# A minibinder for a bacterial biotin carboxyl carrier protein

Target, the biotin carboxyl carrier protein subunit of a bacterial acetyl-CoA carboxylase: MAEVACPMAGVVAEVKVQPGDTIEPGQELLILESMKMMIPFQSETNGVVKEVKVNVGDFVNEGDVVIVLE

Starting minibinder, 81 residues: SSELERVVRTLRELLEKGKYKDFQKEVMRNVDPEIAERGFEEEPELFDKLMRGGKKMSDEEARELLRKVLSFLEEVDREEQ

This is the structural model for those sequences.
């Protein structure tokens, strides 16, 4: 199983995947609000989502595991 | 601006109470992009740490980082007054 770490600090504005989804590089996983800007977080890898560890409104830092892949 | 003045007051209170996640959330949601851009230009190391580094720091290191962020925003607020 692989862990997907958040690349920057922000507030989760949208979660775009759910457990069971297949993801591929470039696919938007989350939208982060950082300094009033909406920044898409895109996957760098292939995988199947096992768990989404965050909800809308959560604050995250760089390195926080936000998604677990099978 | 009056919004920045409110944000600075809120941030000061949050730092005093040790509510560092709430401080960071307030910054991410309420500090205007042009102010953030200025922060990256004038204090690149500080703002890089703000965006990246909270998890690897002790509480005291986090407090010092956020105090410096607050001081920067206070200076911007004074300039806008």
């Amino acid at each position: 199983m692989a862990e997907v770490a958040c690349p920057m600090a922000g507030v989760v504005a949208e979660v775009k995947v759910q457990p069971g989804d297949t993801i591929e590089p470039g696919q938007e996983l989350l939208i982060l609000e950082s300094m009033k800007m909406m920044i898409p977080f895109q996957s760098e890898t292939n995988g199947v989502v096992k768990e989404v560890k965050v909800n809308v409104g959560d604050f995250v830092n760089e390195g926080d595991v936000v998604i677990v892949l099978e | 601006s009056s919004e920045l003045e409110r944000v600075v007051r809120t941030l000061r209170e949050l730092l005093e109470k040790g509510k560092y996640k709430d401080f960071q959330k307030e910054v991410m949601r309420n500090v205007d992009p042009e102010i953030a851009e200025r922060g990256f230009e004038e204090e690149p190391e500080l703002f890089d740490k703000l965006m990246r580094g909270g998890k690897k720091m002790s509480d005291e290191e986090a407090r010092e980082l956020l105090r410096k962020v607050l001081s920067f925003l206070e200076e911007v607020d004074r300039e806008e007054q």

The target site comprised strand residues Gly10, Val11, Glu33, Ser34, Met37, Gly57 and Phe59, and loop residues Met8, Ala9, Met35, Lys36 and Asn61 through Asp64.

All structures and effects on binding were computed by a prediction model, and none was measured. Each variant was made by mutating the baseline, the best binder so far, and was compared with it.

## Variant 1

The binder received proline in place of Ser2, phenylalanine in place of Gln24 and lysine in place of Asp59. The starting design had no reliable placement on the target, so the original contacts were unknown.

Predicted binding was greatly improved, and this became the baseline. Phe24, in helix 2, lay against target Phe59, while Pro2 and Lys59 made no consistent contact. Aromatic packing plausibly helped, although no mutation was tested alone.

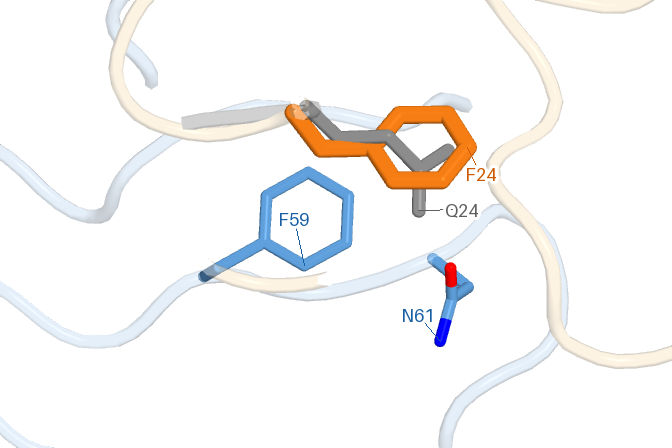
Phenylalanine (orange) in place of Gln24 (gray), with target Phe59 and Asn61 (blue). The close-ups each come from a single predicted structure, whose polar contacts are dashed; only those that persist from model to model count as bonds in the text.

## Variant 2

Helix 4 took glutamate in place of Arg52, which had engaged target Glu62 through packing, a salt bridge and a backbone hydrogen bond.

Predicted binding was reduced, so arginine stayed. The backbone bond survived, but two negative charges now sat together and probably repelled. Binder Met51 also lost its packing with target Met35, as did binder Lys55 with target Gly63.

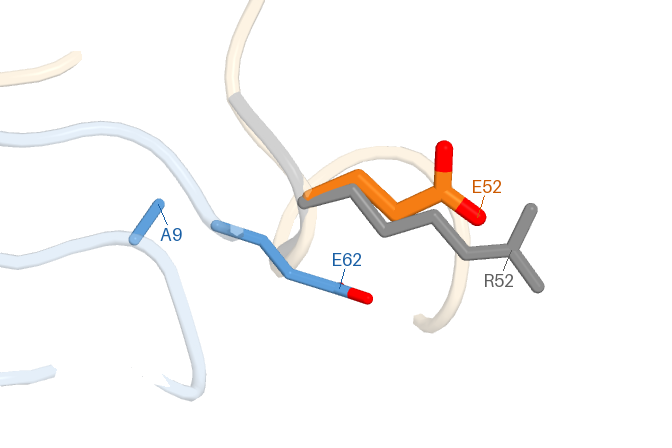
Glutamate in place of Arg52, with target Ala9 and Glu62.

## Variant 3

This variant combined alanine in place of Lys21, asparagine in place of Asp32 and phenylalanine in place of Arg52. Lys21 had touched target Phe59, while Asp32 and Arg52 had formed salt bridges with target Lys36 and Glu62, respectively.

Predicted binding was greatly reduced, and the baseline stood. The binder could no longer be placed reliably, perhaps because both charge pairs were removed together.

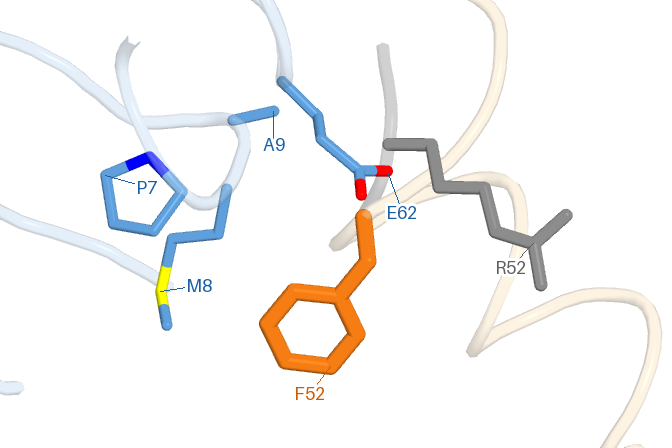
Phenylalanine in place of Arg52, overlaid on the earlier design's pose, with target Pro7, Met8, Ala9 and Glu62.

## Variant 4

The mutations were serine in place of Phe24, lysine in place of Arg29 and isoleucine in place of Met51. The old residues had touched target Phe59, Val11 and Met35, respectively, and Met51 had shared a backbone hydrogen bond with target Ala9.

The set was dropped, with predicted binding sharply reduced and the pose uncertain. Losing the aromatic ring may have mattered, as may putting a beta-branched residue in helix 4.

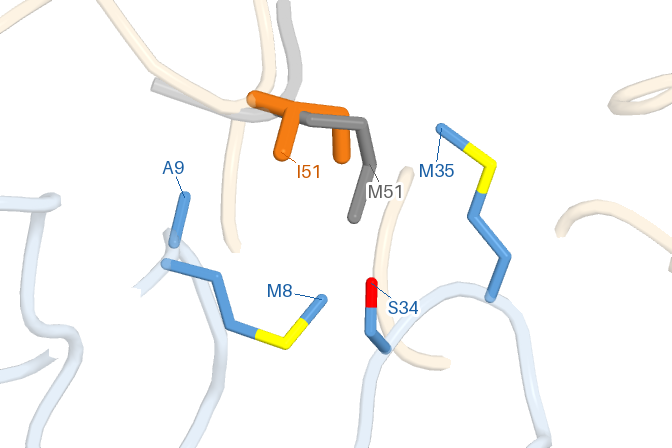
Isoleucine in place of Met51, with target Met8, Ala9, Ser34 and Met35.

## Variant 5

Helix 5 received lysine in place of Glu75, which had no lasting contact with the target.

Predicted binding was essentially unchanged, and the baseline was kept. Lysine made no regular contact either, which probably explained why the charge reversal was tolerated.

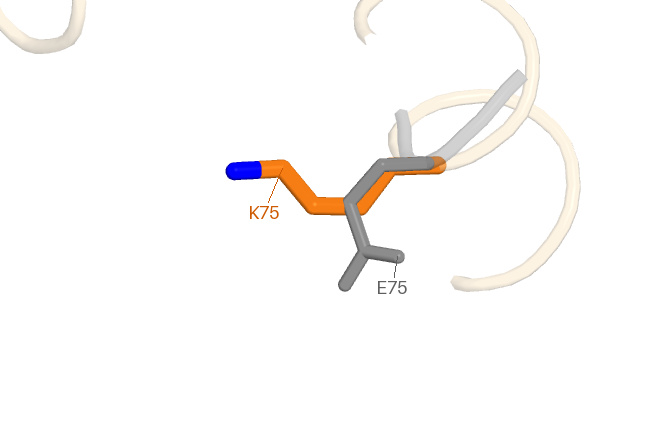
Lysine in place of Glu75, with no target residue near enough to draw.

## Variant 6

The binder carried glutamine in place of Met28, glutamine in place of Arg52 and serine in place of Lys55. Met28 had nestled against target Ala9, Gly10, Ser34 and Phe59, with backbone hydrogen bonds to target Met35 and Lys36. Arg52 had paired with target Glu62. Lys55 had lain along target Asn61, Gly63 and Asp64, hydrogen-bonding to the glycine backbone and forming a salt bridge with the aspartate.

Predicted binding was greatly reduced, and nothing was retained. No dependable pose emerged, possibly because a hydrophobic anchor and two positive charges disappeared at once.

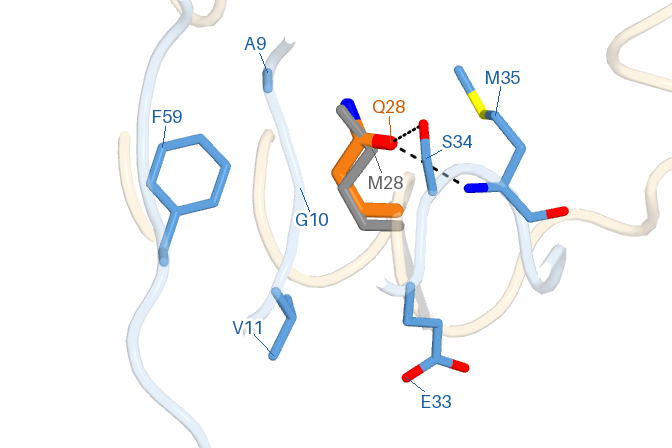
Glutamine in place of Met28, with target Ala9, Gly10, Ser34 and Phe59.

## Variant 7

The sole mutation was tryptophan in place of Met28, whose side chain had covered target Ala9, Gly10, Ser34 and Phe59.

Methionine stayed, as predicted binding was strongly reduced. The pose became uncertain, suggesting that a large, rigid ring could not fit where a flexible chain had.

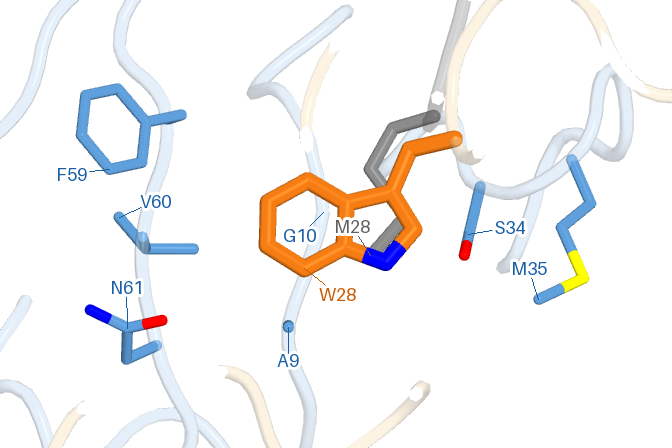
Tryptophan in place of Met28, with target Ala9, Gly10, Ser34 and Phe59.

## Variant 8

Helix 5 took glutamine in place of Ala62, which had made no consistent target contact.

Predicted binding was improved, making this the baseline. Gln62 did not engage the target either, and binder Lys55 lost its hydrogen bond to target Gly63. The contacts did not explain the gain.

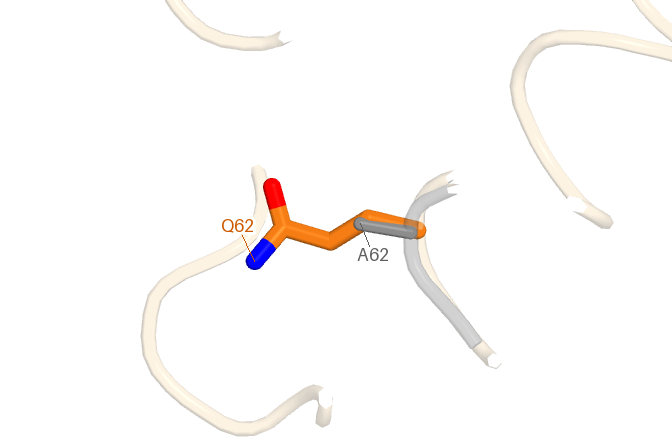
Glutamine in place of Ala62, with no target residue near enough to draw.

## Variant 9

Helix 2 received tyrosine in place of Phe24, phenylalanine in place of Val27 and aspartate in place of Met28. Phe24 had touched target Phe59, and Val27 target Met35. Met28 had covered target Ala9, Gly10 and Ser34 while making its backbone bonds.

Predicted binding was greatly reduced, and the baseline held. The binder's placement was unresolved. Burying a charge at position 28 was a plausible cost, though either new ring could also have interfered.

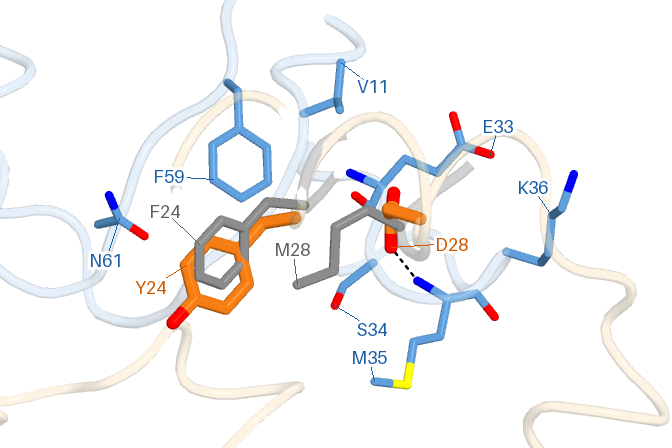
Aspartate in place of Met28 and tyrosine in place of Phe24, with target Val11, Ser34, Met35 and Phe59.

## Variant 10

This variant had glutamate in place of Asp48, serine in place of Met51 and phenylalanine in place of Leu65. Only Met51 had consistently engaged the target, touching Met35 and hydrogen-bonding to the Ala9 backbone.

Predicted binding was improved, and all three mutations entered the baseline. Ser51 kept the backbone bond but not the packing, while Glu48 and Phe65 made no lasting target contact. Binder Phe40 now reached target Met35, and binder Met28 regained target Phe59. The helices may have settled differently, but no single mutation could be credited.

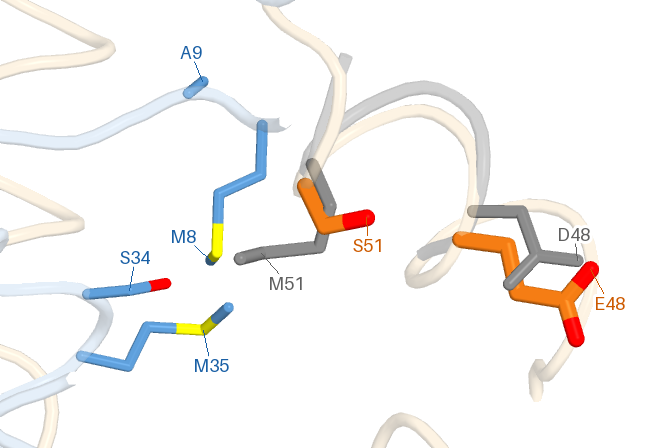
Serine in place of Met51 and glutamate in place of Asp48, with target Met8, Ala9, Ser34 and Met35.

## Variant 11

Next came serine in place of Met28, which had rested on target Ala9, Gly10, Ser34 and Phe59.

The variant was set aside because predicted binding was reduced. Serine kept only the backbone bonds to target Met35 and Lys36. Binder Lys25 shifted from target Val11 to Phe59, and binder Phe40 left target Met35. Serine was apparently too small to fill methionine's space.

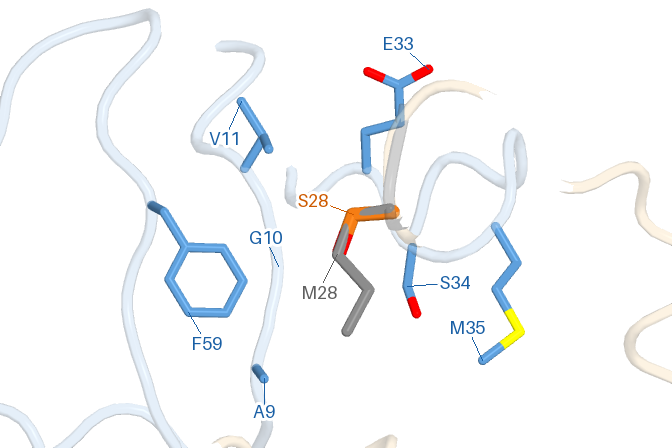
Serine in place of Met28, with target Ala9, Gly10, Ser34 and Phe59.

## Variant 12

The loop after helix 2 received alanine in place of Val31, which had leaned on target Met35.

Predicted binding was sharply reduced, so valine remained. Alanine only grazed target Met35 and Lys36. Binder Val27 lost its packing with the former, and binder Asp32 its salt bridge with the latter. Valine's bulk probably helped seat this whole stretch.

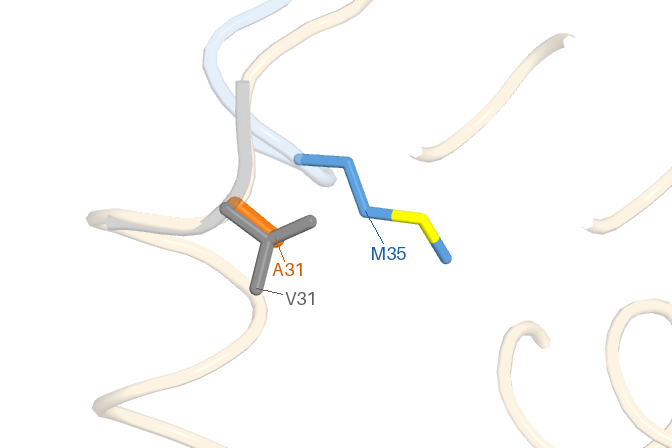
Alanine in place of Val31, with target Met35.

## Variant 13

The mutation was leucine in place of Gly53, a loop residue that had just brushed target Ala9, Phe59 and Asn61.

Predicted binding was greatly reduced, and glycine was kept. No reliable pose was found. The loop may have lacked room for leucine, or needed backbone angles that favor glycine.

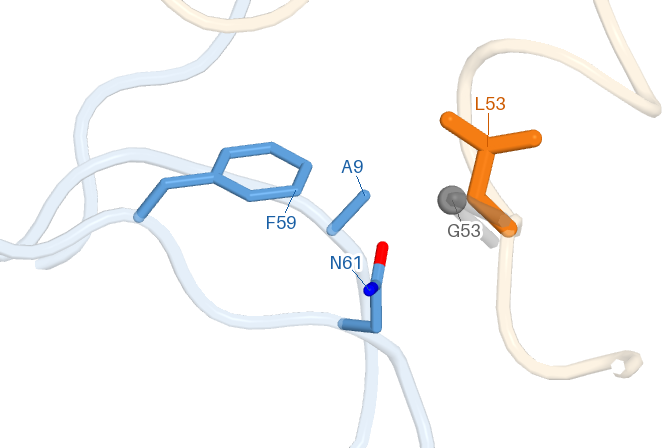
Leucine in place of Gly53, with target Ala9, Phe59 and Asn61.

## Variant 14

The binder took methionine in place of Lys21, phenylalanine in place of Met28 and aspartate in place of Asn30. Lys21 had touched target Phe59, Met28 had covered the patch around target Gly10, and Asn30 had skimmed target Lys36.

Predicted binding was strongly reduced, leaving the baseline intact. The new residues kept the old contacts, and Phe28 added packing with target Met35, but binder Arg29 lost its salt bridge to target Glu33. The ring may have nudged helix 2, or Asp30 may have diverted Arg29; the contacts only partly explained the drop.

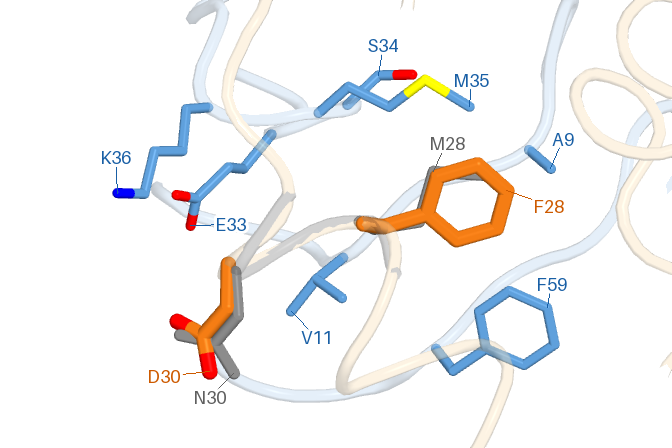
Phenylalanine in place of Met28 and aspartate in place of Asn30, with target Glu33, Met35, Lys36 and Phe59.

## Variant 15

The mutations were glutamine in place of Lys25, methionine in place of Phe47 and leucine in place of Arg52. Lys25 had touched target Val11 and hydrogen-bonded to the target Gly57 backbone, and Phe47 had met target Met35. Arg52 had packing and a backbone bond with target Glu62, though no salt bridge in this baseline.

With predicted binding greatly reduced, none was adopted. The pose was uncertain, perhaps because several parts of the interface were disturbed together.

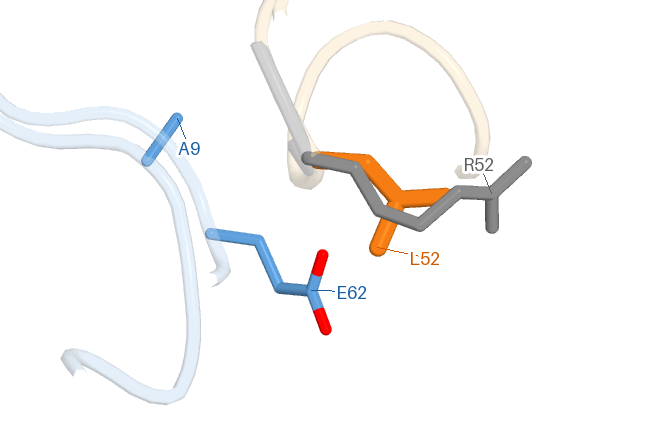
Leucine in place of Arg52, with target Ala9 and Glu62.

## Variant 16

This variant carried arginine in place of Pro33, leucine in place of Phe40 and asparagine in place of Ser51. Pro33 had rested against target Lys36 and Met37, Phe40 had touched target Met35, and Ser51 had bonded to the target Ala9 backbone.

Predicted binding was reduced, and the baseline stayed. Asn51 preserved the backbone bond, but Arg33 kept only target Met37, and Leu40 had no regular contact. Binder Asp32 now touched target Lys36 without a salt bridge. Thinner packing and an added positive charge near that lysine were plausible causes.

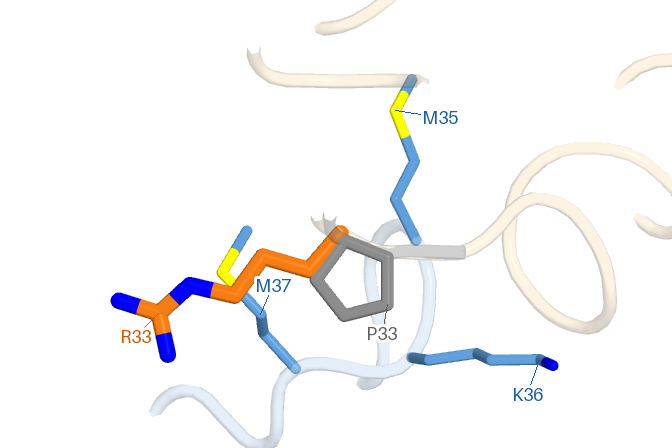
Arginine in place of Pro33, with target Met35, Lys36 and Met37.

## Variant 17

The binder received tyrosine in place of Arg29, glutamate in place of Asp32 and methionine in place of Arg52. Arg29 had touched target Val11 and formed a salt bridge with target Glu33. Asp32 had paired with target Lys36, and Arg52 had contacted target Glu62.

Predicted binding was greatly reduced, and the mutations were discarded. Most contacts persisted, including the salt bridge at position 32, but tyrosine could not offset the charge of target Glu33. Binder Lys25 gained target Phe59, and binder Lys55 traded packing with target Gly63 for a backbone hydrogen bond to Asn61. Removing two arginines beside target glutamates probably weakened the electrostatic match.

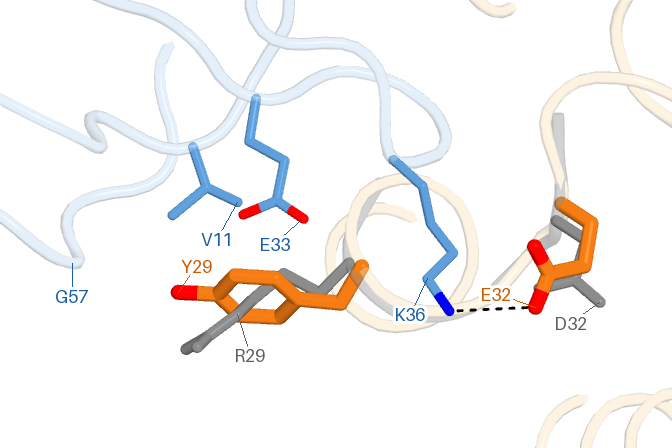
Tyrosine in place of Arg29 and glutamate in place of Asp32, with target Val11, Glu33, Lys36 and Gly57.

## Final design

Variant 10 was the best overall, carrying Pro2, Phe24, Glu48, Ser51, Lys59, Gln62 and Phe65. Its predicted binding was greatly improved over the start, and its interface was modelled with confidence.

Final sequence: SPELERVVRTLRELLEKGKYKDFFKEVMRNVDPEIAERGFEEEPELFEKLSRGGKKMSKEEQREFLRKVLSFLEEVDREEQ

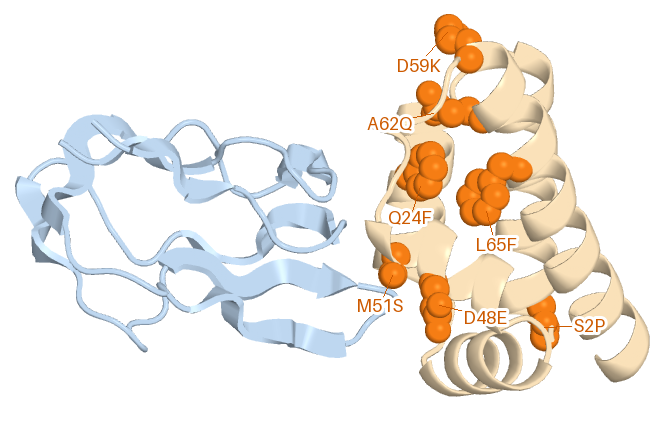
The final complex, with the target pale blue, the binder pale orange and side chains that differ from the start as orange spheres.

## What the predictions favored

The predictions favored a hydrophobic enclosure for target Met35, built from binder Val27, Val31, Ala36, Phe40, Phe47 and Leu50. Trimming Val31 alone was very costly. At binder position 28, flexible methionine suited the patch around target Gly10 better than small serine or bulky tryptophan. Binder Phe24 gave target Phe59 an aromatic partner, although its contribution was never isolated.

Around this core, the favored design matched charges: binder Arg29 with target Glu33, Asp32 with target Lys36, Lys55 with target Asp64, and Arg52 beside target Glu62. Backbone hydrogen bonds from binder positions 28, 51 and 52 survived several mutations but did not alone preserve predicted binding. The predictions argued against an acid at binder position 52, a bulky residue replacing binder Gly53 and, less directly, combinations that stripped away the charged rim.